# An antibody Fv against ClpS, mutation by mutation

The starting design is an antibody Fv that sits across two helices and a neighbouring loop of bacterial ClpS, the adapter protein of the ATP-dependent Clp protease.

ClpS sequence: MDPIRTRTAGFSAATIAPERTDAPEVEDRAGHDRGWNVVVWNDPVNLMSYVVLVFRRIFGYSEEKATRLMLEVHHEGRSIVSTAPREKAEIDCYTLHRYALWATIERA

Starting design: VH: QVQLQQWGAGLLKPSETLSLTCAVYGGSLSGYWWSWIRQPPGKGLEWIGEINDSGDTFYNPSLKSRVTMSVDTSKNQFSLKVSSVTAADTAVYFCARPEVFLPIFDVWGKGTTVTVSS VL: QSVLTQPPSASGTPGQRVSISCSGSSSNIGRGFVWWYQQLPGTAPKLLIFDNNKRPSGVPDRFSGSKSGTSASLAISGLRSEDEADYYCAAWDIGGVPGVFGTGTKVTVL

Modelled complex:
Amino acid sequence: MDPIRTRTAGFSAATIAPERTDAPEVEDRAGHDRGWNVVVWNDPVNLMSYVVLVFRRIFGYSEEKATRLMLEVHHEGRSIVSTAPREKAEIDCYTLHRYALWATIERA
Amino acid sequence: QVQLQQWGAGLLKPSETLSLTCAVYGGSLSGYWWSWIRQPPGKGLEWIGEINDSGDTFYNPSLKSRVTMSVDTSKNQFSLKVSSVTAADTAVYFCARPEVFLPIFDVWGKGTTVTVSS
Amino acid sequence: QSVLTQPPSASGTPGQRVSISCSGSSSNIGRGFVWWYQQLPGTAPKLLIFDNNKRPSGVPDRFSGSKSGTSASLAISGLRSEDEADYYCAAWDIGGVPGVFGTGTKVTVL
Repeated sequence: MDPIRTRTAGFSAATIAPERTDAPEVEDRAGHDRGWNVVVWNDPVNLMSYVVLVFRRIFGYSEEKATRLMLEVHHEGRSIVSTAPREKAEIDCYTLHRYALWATIERA
Repeated sequence: QVQLQQWGAGLLKPSETLSLTCAVYGGSLSGYWWSWIRQPPGKGLEWIGEINDSGDTFYNPSLKSRVTMSVDTSKNQFSLKVSSVTAADTAVYFCARPEVFLPIFDVWGKGTTVTVSS
Repeated sequence: QSVLTQPPSASGTPGQRVSISCSGSSSNIGRGFVWWYQQLPGTAPKLLIFDNNKRPSGVPDRFSGSKSGTSASLAISGLRSEDEADYYCAAWDIGGVPGVFGTGTKVTVL
């Protein structure tokens, strides 16, 4: 499996983004940006201890918080590991890909 | 822009403790992880460990029992100690900062040659 | 710990193309990004290629990287005498330390 194929297709977007629709702006949302969730998906070959290390290194989380998020990924199949403005969320997602984790962003 | 200047004793006897320091100029310790990497003569690179400005550390498991890193934010410096050295610890030691995140190191110190006498 | 395997040496004449392989496993190159470093004699390594095939500012485009499966390759086209150096691949290794380095390849310009 090659995580650097950058399966960010969770944007539905990079390729098939339906922006082809009419492009009527949804301007009402501009004033209420809830930010973007950074989502890590379960990967059956990643060690639990490695995922904890990555969350601590990237986000500065305590071992307890990083472990809780890792257990969420393992048991629930995914976890929202961070919420941030779009640019920060994109950087965090890219950084998670550098650590060979499966990650996407989505509106909060 | 960011520059790393490193120093420390270069000649040691077996069982002594290696101690090296790296100072950061043109930037701050904050917001980054800071690494030590070594290269035995004629061999490849080996990552030793890293530390952030809060003092959190991660060490290479093969070296963990002998390695201690520390940070001094007031001096904008971080340090490496390797205890109980042997000839196998003879190497050039580099401090480095990842450009973005590990393992991309694009800011390096000039290296300190450490020789452990036989 | 795991190690990325490179040929110990490679050579070419000025103007030729030299390729350096880097062999890993599913726990490193097969899962994550590959980087390349150039190390001139007596100096610290310098980042040459990041994220498989991207060049930092200031690295000429005659250096290129690629990755396929569990292996990666650095190519140097238009070889010049100043390219004589040691070259190391590096990759993230999920089973061990953050970042493993290759065994190194000495490139000689004939």

Antibody residues are marked HC or LC for the heavy or light chain, and numbering is sequential along each chain. Structures and outcomes alike are computational, so a prediction rather than an assay decides each round.

HC Trp33, HC Phe58, HC Leu102 and LC Pro98 surround ClpS Arg57, which forms a salt bridge with HC Glu50. LC Phe33 and LC Asp51 meet ClpS Tyr94 and Arg98 on the other helix. LC Trp92 and LC Ile94 lie against ClpS Tyr50, while LC Arg31 reaches the loop around ClpS Asp43.

## Round 1: LC Arg31His

In CDR-L1, LC Arg31 pairs with ClpS Asp43, touches Val45 and hydrogen bonds to Asn46. Were the binder to take on histidine here, predicted binding would hardly change, so the starting design remains the current lead.

In a shifted pose, histidine loses the salt bridge but still bonds to ClpS Asn46 and lies against Asn46 and Tyr50. The new packing may offset the lost polar contacts.

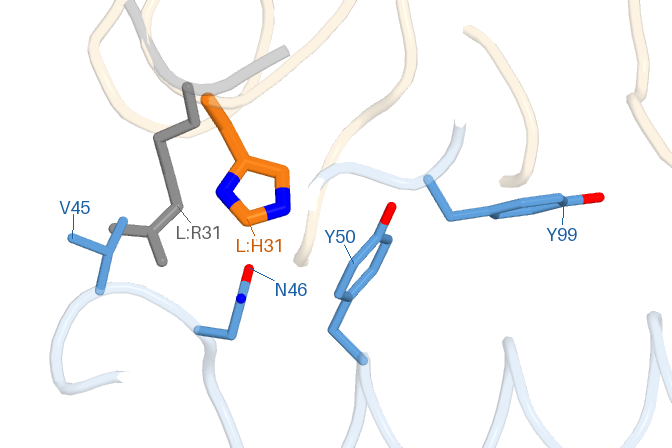
LC Arg31His, with the old binder overlaid on the new pose, shows the old side chain in gray, the new in orange and ClpS Val45, Asn46 and Tyr50 in blue. Dashes in these pictures mark polar contacts in a single prediction; some don't hold up in repeat predictions, and the text doesn't count them.

## Round 2: LC Asp51Ser

LC Asp51, in CDR-L2, hydrogen bonds to ClpS Tyr94 and forms a salt bridge with Arg98. On this prediction, serine would make binding weaker, and it is dropped.

The variant cannot be placed reliably. Serine is short and neutral, so losing the charge pair is a plausible cause.

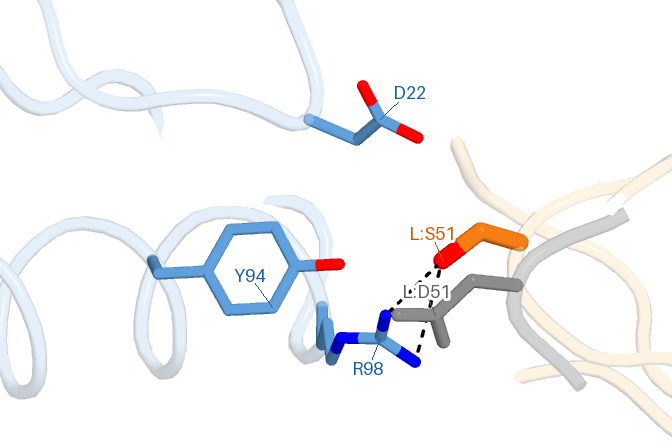
LC Asp51Ser is shown with ClpS Asp22, Tyr94 and Arg98.

## Round 3: HC Ile104Leu

HC Ile104, in CDR-H3, only grazes ClpS Arg98. When leucine replaces it, modelled binding should stay about level, and the current lead stands.

The pose moves, and leucine finds no lasting contact. This position probably contributes little directly.

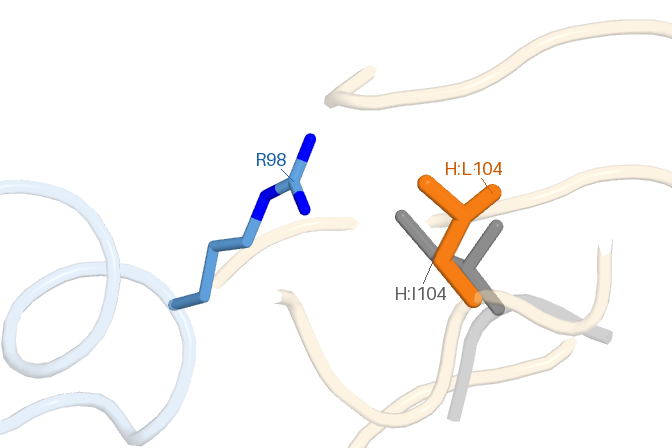
HC Ile104Leu is shown with ClpS Arg98.

## Round 4: HC Val100Asp and LC Trp92Phe

HC Val100, in CDR-H3, has no consistent partner, while LC Trp92, in CDR-L3, rests against ClpS Tyr50 and Tyr99 and hydrogen bonds to the former. In our computational screen, the pair is predicted to leave binding much the same, and neither is kept.

As the Fv shifts, the aspartate brushes ClpS Ile4 and Arg5, and the phenylalanine gives up ClpS Tyr50 to lie against Arg98 and Tyr99. Both mutations could be neutral, or their effects could cancel.

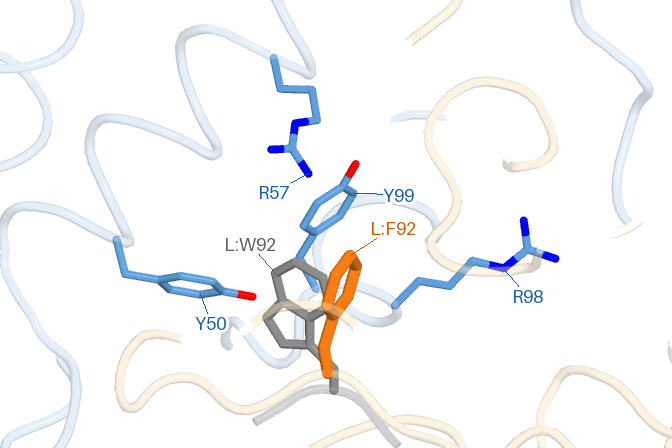
LC Trp92Phe is shown with ClpS Tyr50, Arg98 and Tyr99, the old binder overlaid on the new pose.

## Round 5: LC Ile94Thr

LC Ile94, in CDR-L3, leans on ClpS Tyr50. The threonine variant outperforms the current lead in predicted binding and replaces it.

Threonine hydrogen bonds to ClpS Asn46 and nestles among Asn46, Tyr50 and Ala100, while its backbone bonds to that of ClpS Leu47. The pose shifts, losing some hydrogen bonds but pairing HC Asp56 with ClpS Arg56. A smaller, polar side chain likely lets the two backbones approach.

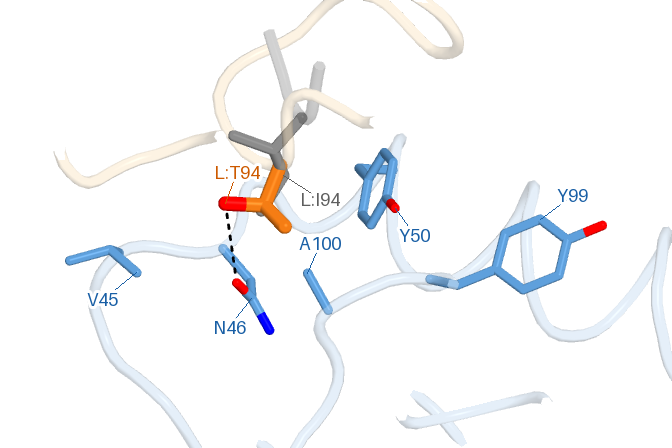
LC Ile94Thr is shown with ClpS Asn46, Tyr50 and Ala100.

## Round 6: LC Gly95Val

Next door, LC Gly95 skims ClpS Val45 and Leu47. With valine here, predicted binding holds, and the current lead keeps glycine.

Valine settles against ClpS Val45, and LC Arg31 regains its bond to ClpS Asn46. These added contacts bring no evident benefit.

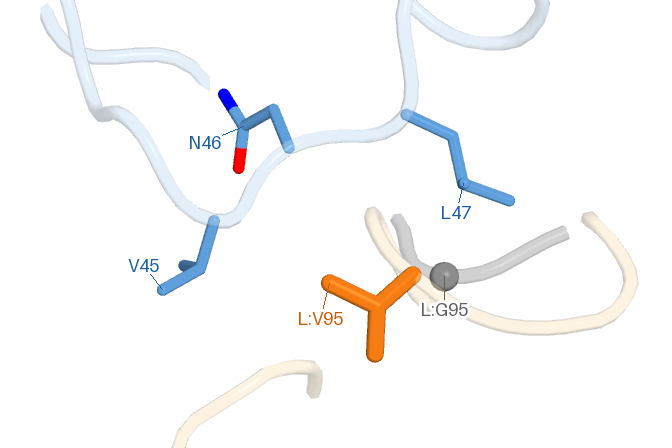
LC Gly95Val is shown with ClpS Val45, Asn46 and Leu47.

## Round 7: HC Val100Phe and LC Gly32Ile

HC Val100 now makes a backbone hydrogen bond to ClpS Tyr99, and LC Gly32, in CDR-L1, just reaches ClpS Ala100. Were the binder to take on both mutations, the predicted result would be weaker binding, so neither stays.

Isoleucine presses on ClpS Tyr99 and Ala100, while phenylalanine finds no stable partner. The shifted heavy chain loses some packing against ClpS Arg56 and Arg57. Added bulk may displace the Fv, though either mutation could be responsible.

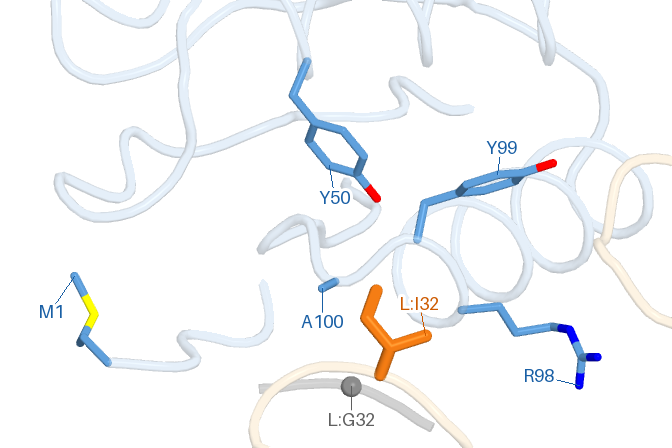
LC Gly32Ile is shown with ClpS Tyr50, Tyr99 and Ala100.

## Round 8: HC Trp33Glu

In CDR-H1, HC Trp33 lies against ClpS Arg56 and Arg57. On this prediction, glutamate would make binding weaker, and tryptophan is retained.

Glutamate touches only ClpS Arg57 and forms no salt bridge. The broad indole ring seems to suit these arginines better than an opposite charge at this position.

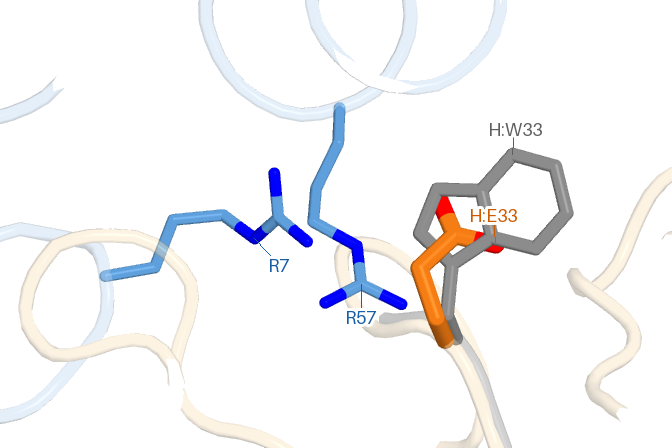
HC Trp33Glu is shown with ClpS Arg7 and Arg57, the old binder overlaid on the new pose.

## Round 9: HC Val100Glu

HC Val100, with its backbone bond to ClpS Tyr99, now changes alone. When glutamate is introduced, modelled binding should weaken, so valine stays.

Glutamate makes no persistent contact, HC Pro98 leaves ClpS Arg57, and HC Phe101 loses its backbone bond to ClpS Arg98. This suggests a disturbed CDR-H3. Aspartate appears tolerated in round 4, but with a second mutation and before this position engages ClpS.

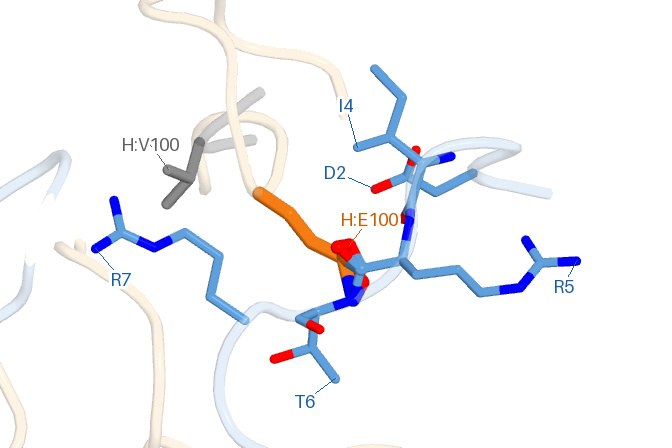
HC Val100Glu is shown with ClpS Ile4, Arg5 and Arg7, the old binder overlaid on the new pose.

## Round 10: HC Pro103Gly

HC Pro103, in CDR-H3, sits against ClpS Arg98 and Tyr99. The glycine variant's predicted binding surpasses that of the current lead, and the mutation is carried forward.

Glycine merely brushes ClpS Tyr99. In the adjusted pose, HC Val100 reaches ClpS Arg57, although LC Asp51 loses its bond to ClpS Tyr94. Removing the rigid ring may let the loop settle more comfortably.

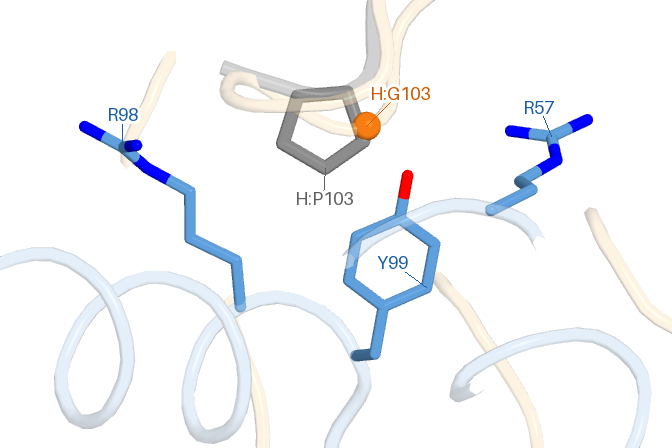
HC Pro103Gly is shown with ClpS Arg57, Arg98 and Tyr99.

## Round 11: HC Phe58Tyr

HC Phe58, in CDR-H2, covers ClpS Val52, Leu53 and Arg56. For tyrosine, the prediction is that binding holds, leaving the current lead in place.

The ring covers the same patch and adds a hydrogen bond to ClpS Arg56. The shared aromatic packing is probably what counts.

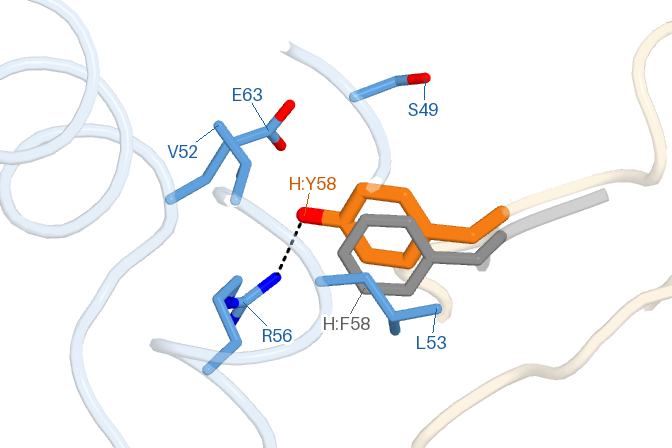
HC Phe58Tyr is shown with ClpS Val52, Leu53 and Arg56.

## Round 12: LC Gly32Phe

LC Gly32 now makes glancing contact with ClpS His97 and Ala100. Were it to become phenylalanine, predicted binding would fall, so glycine remains.

The ring meets ClpS Tyr50, Tyr99 and Ala100, but the Fv moves and HC Asp56 loses its salt bridge to ClpS Arg56. Together with round 7, this suggests that bulk here gains local contact at the heavy chain's expense.

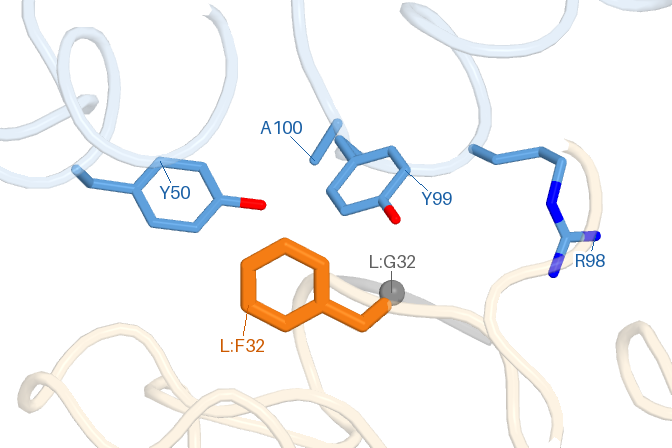
LC Gly32Phe is shown with ClpS Tyr50, Tyr99 and Ala100, the old binder overlaid on the new pose.

## Round 13: LC Thr94Phe

LC Thr94 bonds to ClpS Asn46 and the Leu47 backbone, and also touches ClpS Tyr50, Ala100 and Leu101. On this prediction, phenylalanine would make binding much weaker, and it is set aside.

The ring lies against ClpS Tyr50, Tyr99 and Ala100, but those hydrogen bonds disappear and the heavy chain contacts rearrange. It is probably too large to let the backbones meet.

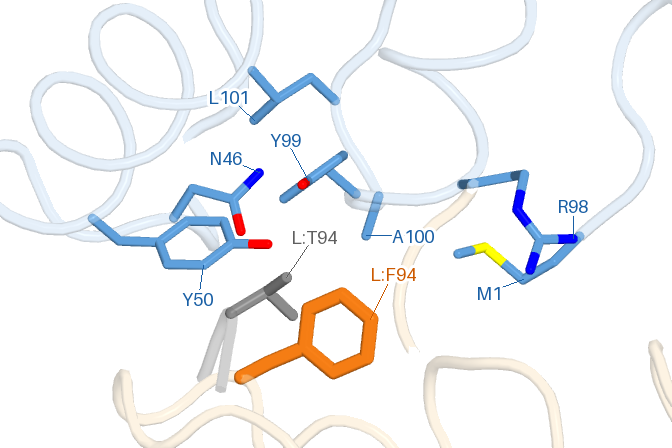
LC Thr94Phe is shown with ClpS Asn46, Tyr50, Tyr99 and Ala100.

## Round 14: LC Thr94Tyr

The same LC Thr94, bonded to ClpS Asn46 and Leu47, now becomes tyrosine. When this mutation is applied, modelled binding should weaken sharply, and threonine stays.

Tyrosine packs much as phenylalanine does, again in a shifted pose, and bonds to the backbone of ClpS Arg98. A hydroxyl on so long a side chain apparently cannot reproduce threonine's close fit.

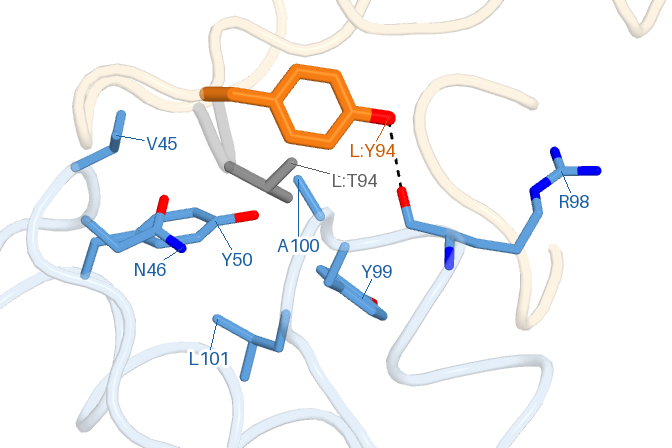
LC Thr94Tyr is shown with ClpS Asn46, Tyr50, Arg98 and Tyr99.

## Round 15: HC Trp33Tyr

Tyrosine replaces HC Trp33 where it rests on ClpS Arg56 and Arg57. In our screen, this is predicted to weaken binding greatly, and the current lead is unchanged.

Tyrosine still touches both arginines, though HC Phe58 loses ClpS Val52. The contacts do not explain so large a drop, but both substitutions here point to a preference for the indole.

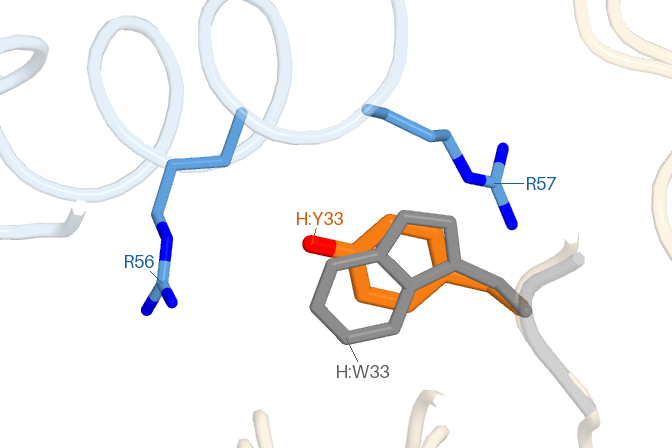
HC Trp33Tyr is shown with ClpS Arg56 and Arg57, the old binder overlaid on the new pose.

## Round 16: HC Asp56Thr

HC Asp56, in CDR-H2, lies against ClpS Arg56 in a salt bridge. The threonine variant falls far short of the current lead in predicted binding and is discarded.

No dependable pose emerges. The likely cost is the charge pair, which neutral threonine cannot supply.

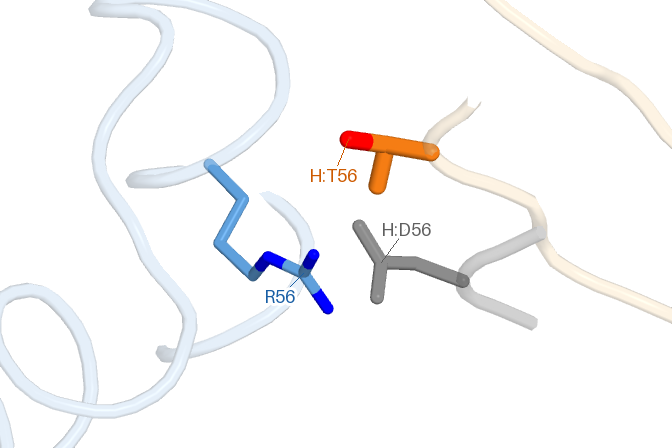
HC Asp56Thr is shown with ClpS Arg56.

## Round 17: HC Phe101Glu and LC Trp92Ala

HC Phe101, in CDR-H3, makes a backbone bond to ClpS Arg98, and LC Trp92 touches ClpS Tyr50, Arg57 and Tyr99. With both mutations, predicted binding improves, and this variant becomes the current lead.

Glutamate keeps the backbone bond, while alanine touches only ClpS Tyr99. As the pose shifts, LC Asp51 regains its bond to ClpS Tyr94 and LC Thr94 loses its bond to ClpS Asn46. Less bulk may ease the fit, or the acid may suit this arginine-rich surface, but neither mutation can be credited alone.

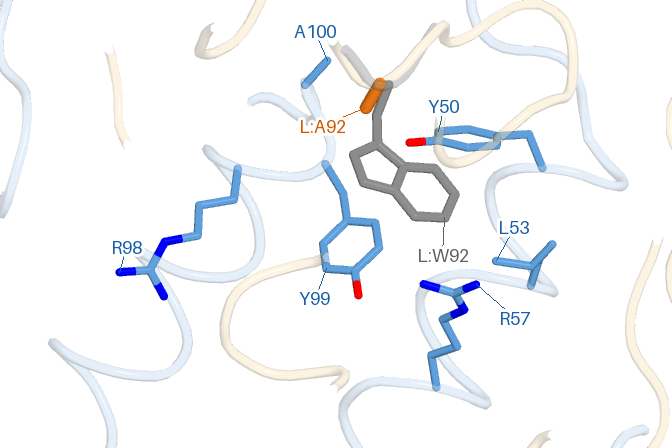
LC Trp92Ala is shown with ClpS Tyr50, Arg57 and Tyr99.

## Round 18: HC Glu101His

HC Glu101 holds ClpS Arg98 through a backbone hydrogen bond. Were the binder to take on histidine, predicted binding would be about the same, so glutamate stays.

The bond persists with phenylalanine, glutamate or histidine, and the level outcome suggests that negative charge is not essential here.

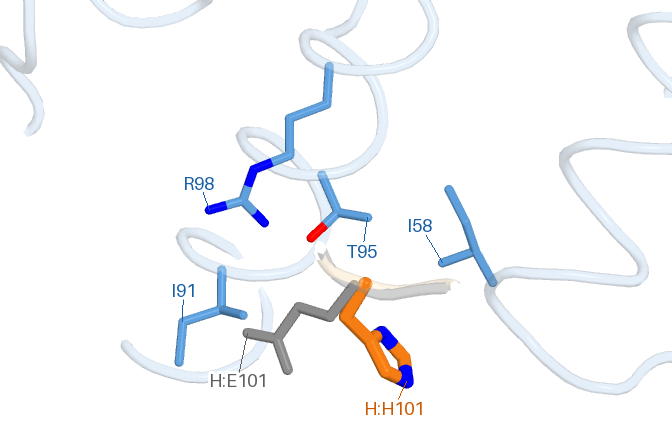
HC Glu101His is shown with ClpS Ile91, Thr95 and Arg98.

## The resulting design

The best design is that of round 17, carrying LC Ile94Thr, HC Pro103Gly, HC Phe101Glu and LC Trp92Ala. Its predicted binding is far better than the starting design's, and its interface is modelled with confidence.

Final design: VH: QVQLQQWGAGLLKPSETLSLTCAVYGGSLSGYWWSWIRQPPGKGLEWIGEINDSGDTFYNPSLKSRVTMSVDTSKNQFSLKVSSVTAADTAVYFCARPEVELGIFDVWGKGTTVTVSS VL: QSVLTQPPSASGTPGQRVSISCSGSSSNIGRGFVWWYQQLPGTAPKLLIFDNNKRPSGVPDRFSGSKSGTSASLAISGLRSEDEADYYCAAADTGGVPGVFGTGTKVTVL

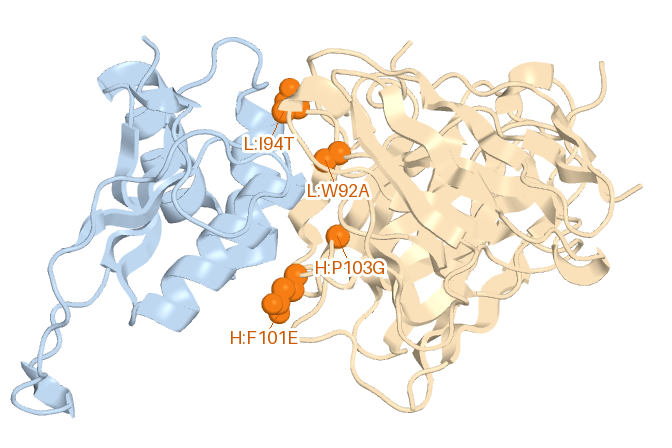
The whole final complex shows ClpS in pale blue and the Fv in pale orange, with side chains that differ from the start as orange spheres.

## What ClpS wants from a binder

The predictions favor acids and aromatic rings around the target's arginines. HC Asp56 pairs with ClpS Arg56 and LC Asp51 with ClpS Arg98, and a neutral replacement is costly at each. HC Glu50 pairs with ClpS Arg57, though it is never varied. HC position 33 prefers tryptophan, while HC position 58 accepts phenylalanine or tyrosine over ClpS Val52 and Leu53.

Near ClpS Tyr50, Tyr99 and Ala100, the predictions favor small residues: threonine at LC position 94, whose backbone meets ClpS Leu47, and glycine at LC position 32 and HC position 103. Alanine at LC position 92 is supported only alongside a change at HC position 101.

They argue against aromatic rings at LC positions 32 and 94, and against glutamate at HC positions 33 and 100. Above all, they disfavor bulk that adds local contact but shifts the Fv away from contacts it already makes.